Side chains at a nanobody interface with a DUF4440 protein

The surface we are looking at belongs to a DUF4440 domain-containing protein from Lactobacillales. It takes in several strands, their connecting loops and a stretch of helix, with greasy side chains interspersed among polar and charged ones. The binder is a nanobody that covers it with all three of its binding loops, the CDRs.

Here is the target: MMTIQETSQAIKEAILANDMTAVDYLVADNARFVHMGITFDKASEFEVFNTKKFIYKSIEVAKESVEDYGNTAIIYRKLKLTAVVNGNEVTNPFVVSEVFTRQSGDSWQMVASTYTRIAADFDDYQLL

And here is the starting binder: EVQLVESGGGLVQAGGSLRLSCVASGITDGLQFAAWYRQPPGNERDWVATIYFDITRYADSVKGRFTVSRDNAKNTLYLQMNSLEPEDTATYYCWDYLRDIWGQGTLVTVSS

This is the structural model for those sequences.
Amino acid sequence: MMTIQETSQAIKEAILANDMTAVDYLVADNARFVHMGITFDKASEFEVFNTKKFIYKSIEVAKESVEDYGNTAIIYRKLKLTAVVNGNEVTNPFVVSEVFTRQSGDSWQMVASTYTRIAADFDDYQLL
Amino acid sequence: EVQLVESGGGLVQAGGSLRLSCVASGITDGLQFAAWYRQPPGNERDWVATIYFDITRYADSVKGRFTVSRDNAKNTLYLQMNSLEPEDTATYYCWDYLRDIWGQGTLVTVSS
Repeated sequence: MMTIQETSQAIKEAILANDMTAVDYLVADNARFVHMGITFDKASEFEVFNTKKFIYKSIEVAKESVEDYGNTAIIYRKLKLTAVVNGNEVTNPFVVSEVFTRQSGDSWQMVASTYTRIAADFDDYQLL
Repeated sequence: EVQLVESGGGLVQAGGSLRLSCVASGITDGLQFAAWYRQPPGNERDWVATIYFDITRYADSVKGRFTVSRDNAKNTLYLQMNSLEPEDTATYYCWDYLRDIWGQGTLVTVSS
């Protein structure tokens, strides 16, 4: 049985390995993903990884906060994501939230993820 | 070094069409994450349309009339505007998300 943080870590490691089958297992079918203010369903989010339009190279986490509400948990991270976007490597600063719900049997699935690009200076930005 | 330049604005009658262009210089990745905004005279800048890879989204006020597209080889973002209304009168800006940069804008005036 994985904790919230272990579940989130497993998702992150699977994305970095481009193992979308492993990600699929840990992400709810009705999950929603937000980028640039656009809400994507699971199929649309996975398509960019499956077609290699978006390849994660590294995730450098500067700060993390875990909010546990019992059957729901939220992880906030201040991070830099290095990715290959349509063949070009870029690094961008984000606050990322991941929302998890407890399943039967005390396992967790991610039901939402939101990427918000940090407009302010990264070092000065306060996560919480 | 990286610049966005909008063009294609002008005066058009209601019901007409215009195609705006936003050319990016100093990049090679083709504006993968980009958006169009507009600022009506005396008002705040409003979101119009977003392109995220091949996925597009539109403000309700323009849905079905405006189409955003991209030509990766030319590093150019387009906004095709059809069935224009006087309420579409604004300065139109393109925005590149990855670099958080804006163009200078192109004025569209729609007359009755």

Numbering runs sequentially along each chain, with no antibody scheme. Every structure and outcome here is computed, and none has been checked by experiment. Substitutions are always in the binder, and each trial is made on, and compared with, the best design so far, which we call the incumbent.

We begin with L98R in CDR3, where the leucine rests on the target's Val90 and hydrogen-bonds through its backbone to the target's Arg117. This variant is predicted to bind far less tightly than the incumbent. No reliable pose emerges, but a long, charged side chain is plausibly a poor partner for a greasy valine.

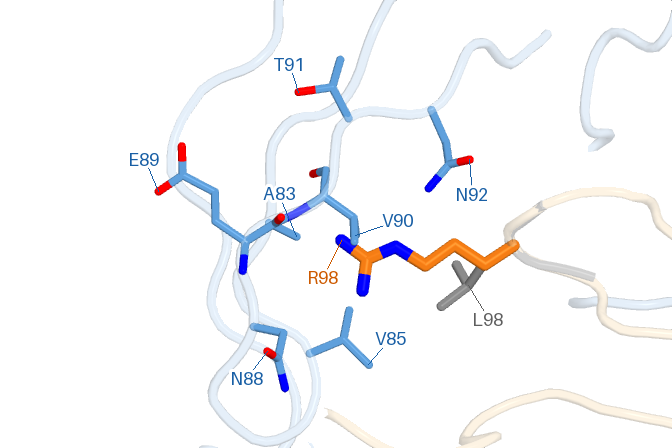
L98R laid onto the earlier pose near target Val85, Val90 and Asn92, with the old side chain gray, the new one orange and target residues blue. Throughout, dashed lines are the polar contacts of just the one model drawn; the text counts only contacts that most of the models share.

Trial 2 is D54E in CDR2, lengthening an aspartate that forms a salt bridge with the target's Lys53. Incorporating it is expected to leave affinity about the same, and the incumbent stays. The glutamate only grazes Lys53, which suggests that the bridge contributes little.

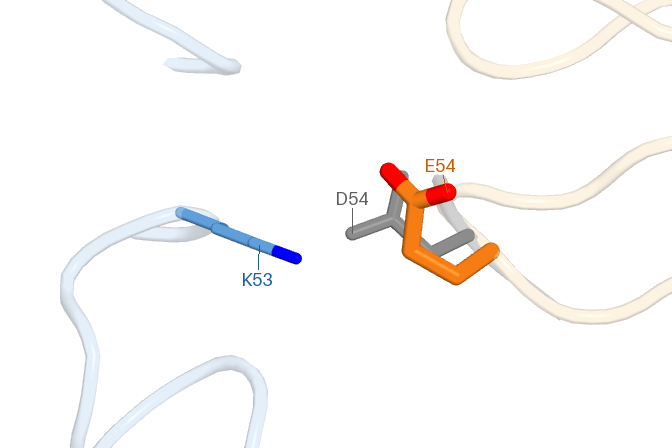
D54E beside target Lys53.

Next is Y97W, at a CDR3 tyrosine lying against the target's Met36, Phe94 and Arg117. In the model, it makes the nanobody bind worse. Tryptophan keeps Met36 and Phe94 but trades packing on Arg117 for a backbone hydrogen bond, so the larger ring may fit this spot less well.

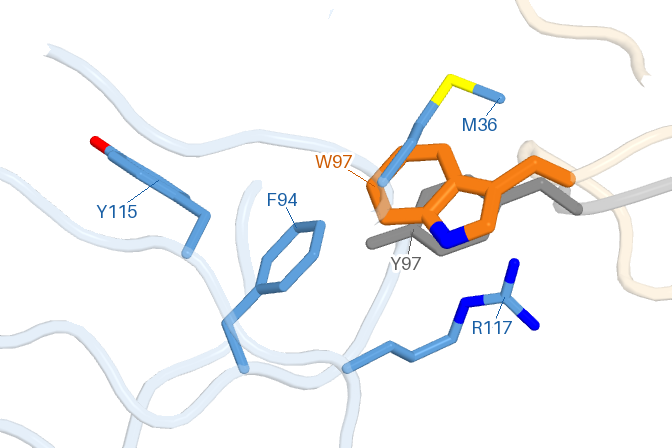
Y97W among target Met36, Phe94, Tyr115 and Arg117.

Trial 4 combines D29G+F53V+D54T. The binder's Asp29, in CDR1, touches the target's Asn88; its Phe53, in CDR2, covers Val48, Lys53, Phe54 and Val85; and its Asp54 makes the salt bridge. With the incumbent as the baseline, predicted affinity falls sharply. The complex cannot be modelled with confidence, and we cannot blame any single substitution.

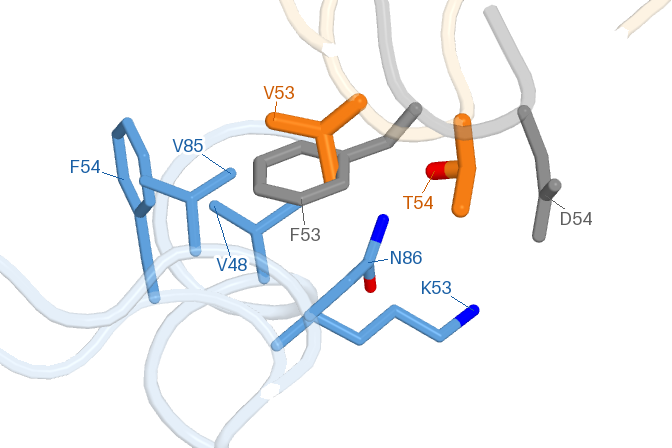
F53V and D54T near target Val48, Lys53, Phe54 and Val85.

Now take Y52R+D54T+Y97F. Besides Asp54 and Tyr97, this changes the binder's Tyr52, a CDR2 ring set against the target's His35, Met36 and Phe40. The variant is predicted to bind much less tightly, and its placement is uncertain. Putting a charge where that ring sat could be costly, although the other changes cloud the reading.

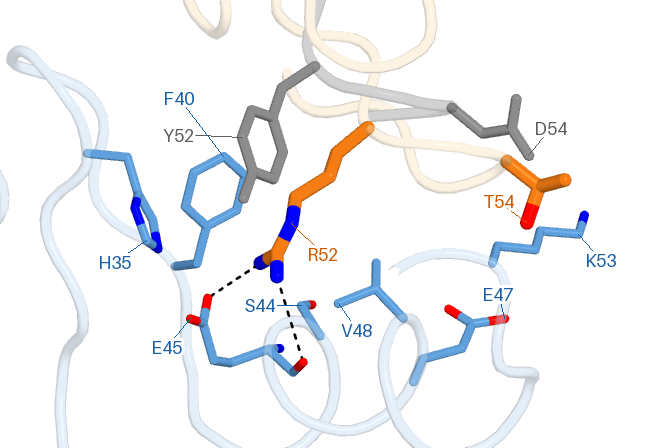
Y52R and D54T near target His35, Phe40, Glu45 and Lys53.

Trial 6 is D29E+T50S+Y52G, replacing the aspartate by the target's Asn88, a CDR2 threonine on Met36 and Ile38, and the same tyrosine. Incorporating these is expected to reduce affinity. The binder's Glu29 moves to Val85 and Val90, Ser50 keeps only Ile38, and Gly52 hardly reaches the target. Neighboring contacts shuffle too. The missing ring is a reasonable suspect, though it is not tested alone.

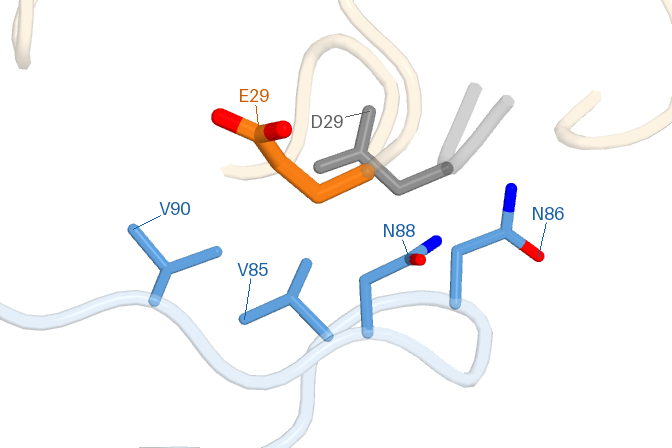
D29E near target Val85, Asn86, Asn88 and Val90.

We turn to Q32K in CDR1, where the glutamine leans on the target's Val85 and Asn86. It makes the modelled binding far worse. There is no trustworthy pose to inspect, but this uncharged patch may favor a neutral amide over a positive charge.

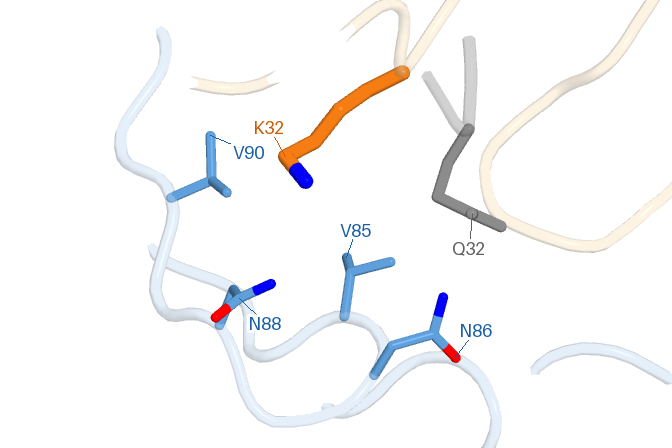
Q32K near target Val85, Asn86, Asn88 and Val90.

Trial 8, Y97S, returns to the tyrosine on the target's Met36, Phe94 and Arg117. Relative to the incumbent, it lowers predicted affinity. The binder shifts, with serine now touching Met36 and Ile38, while the binder's Asp29 and Arg57 lose their partners. Since a bigger and a smaller residue both fall short, tyrosine seems well sized for the site.

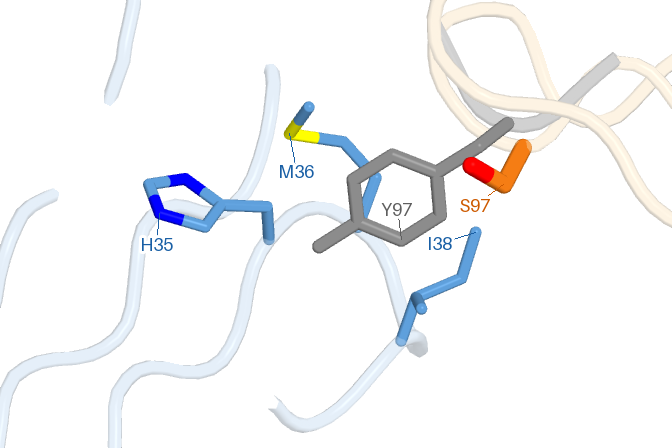
Y97S near target His35, Met36 and Ile38, with the old binder laid onto the new pose.

Then comes R57E, reversing the charge of a CDR2 arginine that lies along the target's Ile38. This variant is predicted to bind far less tightly, and no dependable pose is found. Glutamate offers less hydrocarbon to lay against isoleucine, and it may also be unwelcome on a face that carries acidic residues.

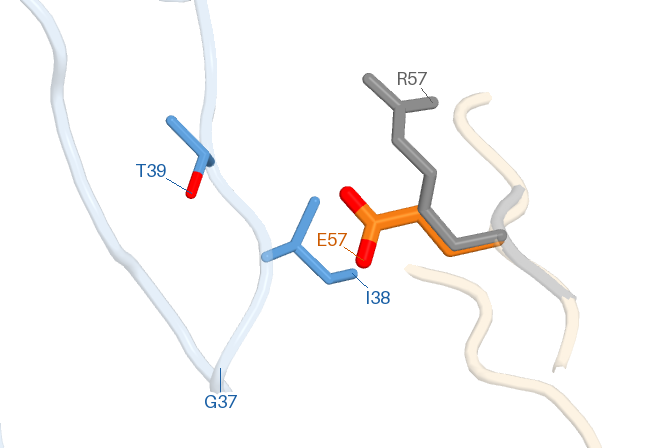
R57E laid onto the earlier pose beside target Gly37, Ile38 and Thr39.

Trial 10 is D29G+F33L+D54T. It changes the aspartates that meet the target's Asn88 and Lys53, along with a CDR1 phenylalanine on Met36 and Val85. Incorporating the set is expected to boost affinity, and this becomes the incumbent. Leu33 keeps Met36, Thr54 only brushes Lys53, and new backbone hydrogen bonds join the binder's Gly29, Thr28 and Leu98 to the target's Asn86, Asn88 and Asn92, respectively. Less bulk and more flexibility may let the loops settle, but the credit is shared for now.

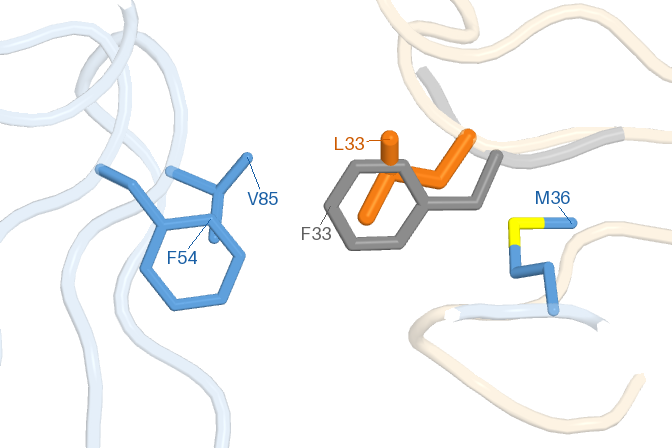
F33L beside target Met36, Phe54 and Val85.

On that background we try L33P, at the leucine now touching the target's Met36. Computationally, it makes the nanobody bind far worse, with no convincing pose. Proline restricts the backbone and removes a hydrogen-bond donor, so it may distort the base of CDR1.

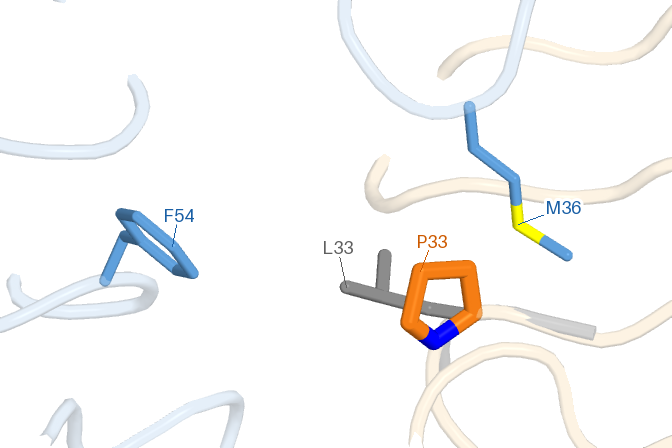
L33P near target Met36 and Phe54.

Trial 12 is L98N. The leucine now sits against the target's Val85 and Val90, with its backbone bonded to Asn92. Against the incumbent, this substitution lowers predicted affinity. Asparagine keeps the same partners, so the likely difference is chemical: a polar amide gains less than leucine from being buried against valines.

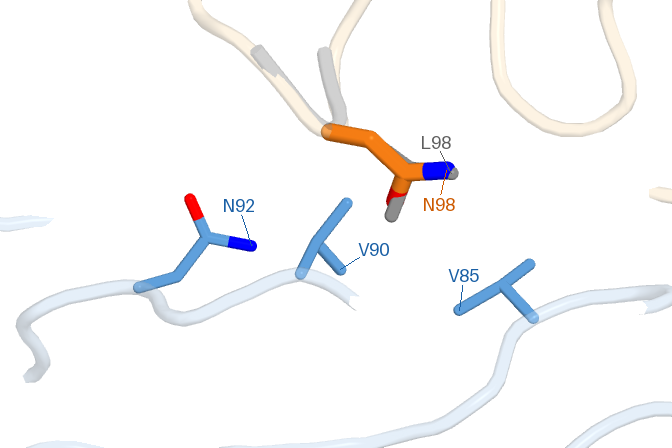
L98N beside target Val85, Val90 and Asn92.

Next, I55V trims one carbon from a CDR2 isoleucine resting on the target's Phe40. The variant is predicted to bind more tightly and takes over as the incumbent. Valine still rests on Phe40, and the contacts do not explain the gain; perhaps the smaller branch simply fits more easily.

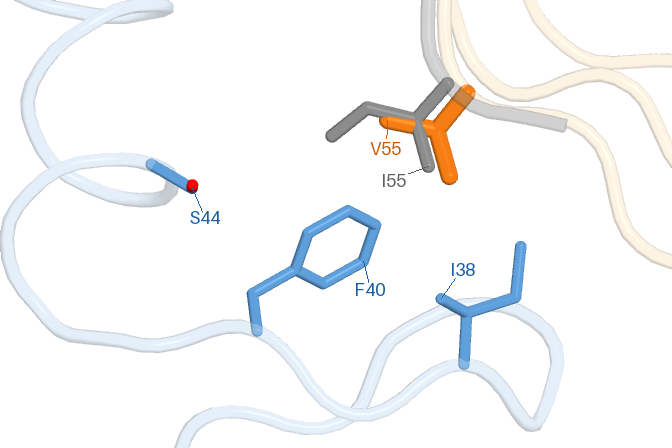
I55V near target Ile38, Phe40 and Ser44.

Trial 14, L98G, removes the side chain that meets the target's Val85 and Val90. Incorporating it is expected to reduce affinity. The backbone bond to Asn92 survives, but this position loses both valines, and the binder's Leu33 reaching Val85 does not make up for it. Together with arginine and asparagine, this argues for a hydrophobic side chain here.

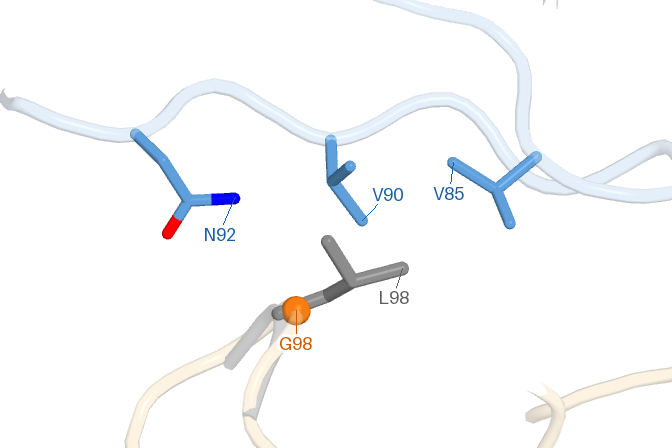
L98G beside target Val85, Val90 and Asn92.

Now we try F53V alone, at the ring spanning the target's Val48, Lys53, Phe54 and Val85. It makes the modelled binding better, giving us a new incumbent. Valine keeps just Val48 and Phe54, and the binder's Gly29 loses its hydrogen bond. However, the binder's Tyr52 gains hydrogen bonds to His35 and Glu45, and its framework Trp47 reaches Ile38. The smaller residue probably lets CDR2 seat more closely. This substitution was also part of trial 4, so its value seems to depend on its neighbors.

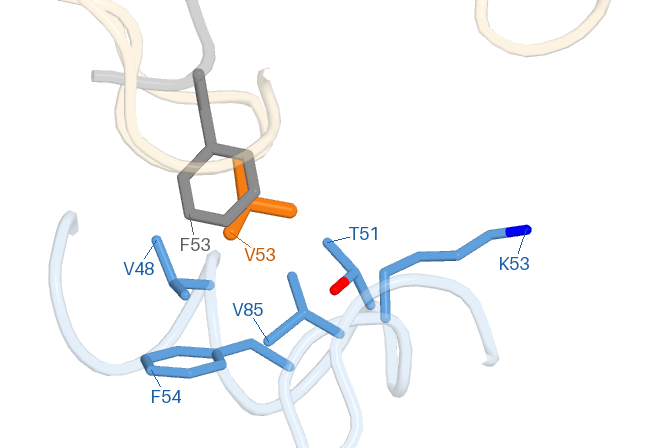
F53V among target Val48, Thr51, Lys53, Phe54 and Val85.

Trial 16 is L33F, restoring the original ring where leucine now touches the target's Met36 and Phe54. With the incumbent as the baseline, predicted affinity drops steeply. Phenylalanine keeps both partners and adds Val85, but the binder's Tyr52 loses Phe54 and its Leu98 loses Val85. The ring appears to crowd out its neighbors. This isolates the value of Leu33 in the current design, and it may explain trial 4, which also kept Phe33.

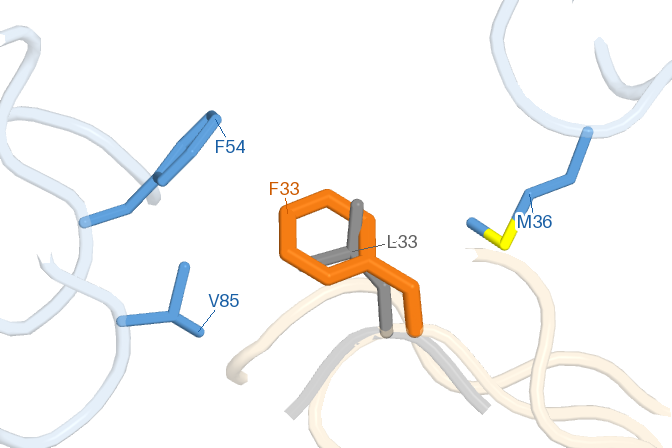
L33F beside target Met36, Phe54 and Val85.

Consider T28S+T54V+R57F. The binder's Thr28 bonds through its backbone to the target's Asn88, Thr54 now hydrogen-bonds to Glu47, and Arg57 lies on Ile38 and Phe40 while bonding to Ser44. The variant is predicted to bind far less tightly, and its pose is unresolved. Valine and phenylalanine cannot supply those side-chain hydrogen bonds, a possible cause that we cannot separate from the rest.

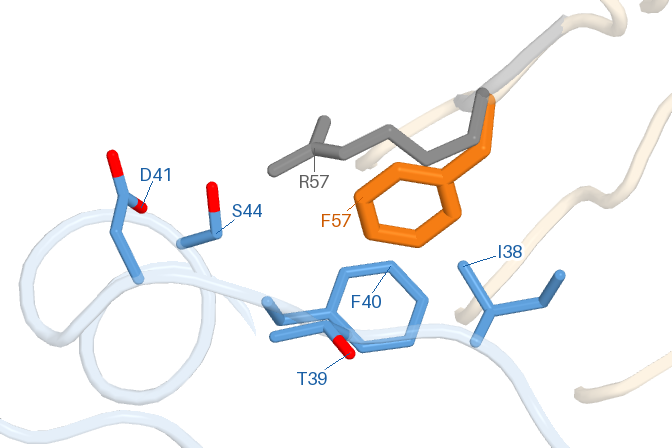
R57F laid onto the earlier pose near target Ile38, Phe40, Asp41 and Ser44.

Trial 18 is Y52K. By now the tyrosine hydrogen-bonds to the target's His35 and Glu45 and also touches Met36, Phe40, Val48 and Phe54. Incorporating lysine is expected to reduce affinity greatly. It forms a salt bridge with Glu45, but gives up Val48, Phe54 and the bond to His35, while the binder's Thr54 and Val55 lose Glu47. An ion pair apparently cannot replace a ring that fills the site and bonds through its hydroxyl.

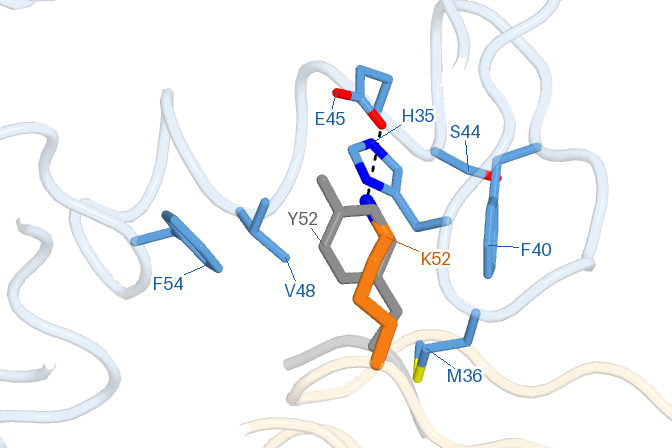
Y52K among target His35, Met36, Phe40, Glu45, Val48 and Phe54.

Trial 19 combines L33F+V55I+R99N. The binder's Leu33 sits on the target's Met36 and Phe54, Val55 meets Phe40, Ser44 and Glu47, and Arg99 in CDR3 skims Asn88 and Val90. The set makes predicted binding far worse and yields no credible pose. It undoes two changes that each proved favorable when isolated, so we learn little about R99N.

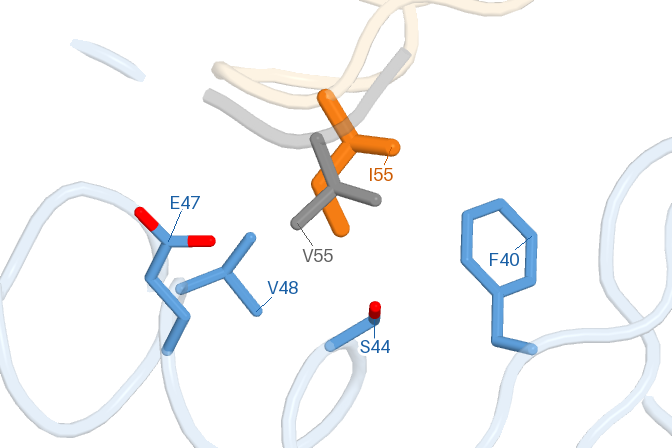
V55I near target Phe40, Ser44, Glu47 and Val48.

The best design overall is therefore the one from trial 15, carrying D29G+F33L+F53V+D54T+I55V. Its interface is modelled with confidence, and it is predicted to bind far better than the starting nanobody.

Here is its sequence: EVQLVESGGGLVQAGGSLRLSCVASGITGGLQLAAWYRQPPGNERDWVATIYVTVTRYADSVKGRFTVSRDNAKNTLYLQMNSLEPEDTATYYCWDYLRDIWGQGTLVTVSS

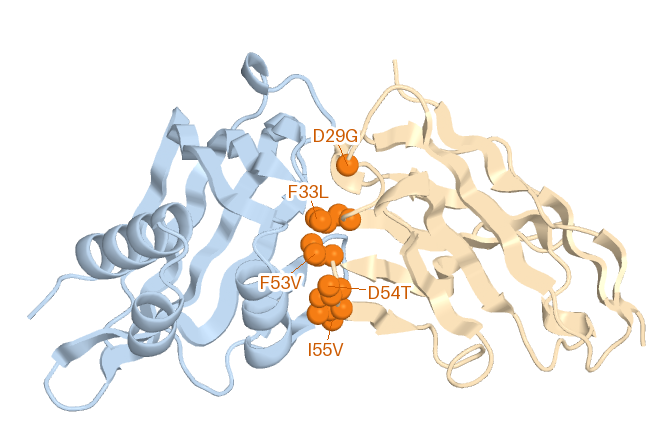
The whole final complex, with the target pale blue, the binder pale orange and side chains that differ from the start as orange spheres.

So what does this target want? The predictions favor tyrosine at binder position 52, packed among the target's Met36, Phe40, Val48 and Phe54 and bonded to His35 and Glu45. Around it they favor modest hydrophobic residues: leucine at 33 and valine at 53 and 55, with the valine at 53 helping only when tested alongside that leucine. In CDR3 they favor tyrosine at 97 against the target's Met36, Phe94 and Arg117, and leucine at 98 against Val85 and Val90.

Toward the edges, they favor keeping the binder's neutral Gln32 by the target's Val85 and Asn86, and its Arg57 along Ile38 and Phe40. Glycine at 29 and threonine at 54 are compatible with this fit, though neither is tested alone, and the original salt bridge appears dispensable.

What the predictions discourage is lysine at 32 or 52, glutamate at 57, proline or a bulky ring at 33, a larger or much smaller residue at 97, and a polar or absent side chain at 98. Above all, they favor side chains that leave their neighbors room to fit, even when a larger one would touch more of the target.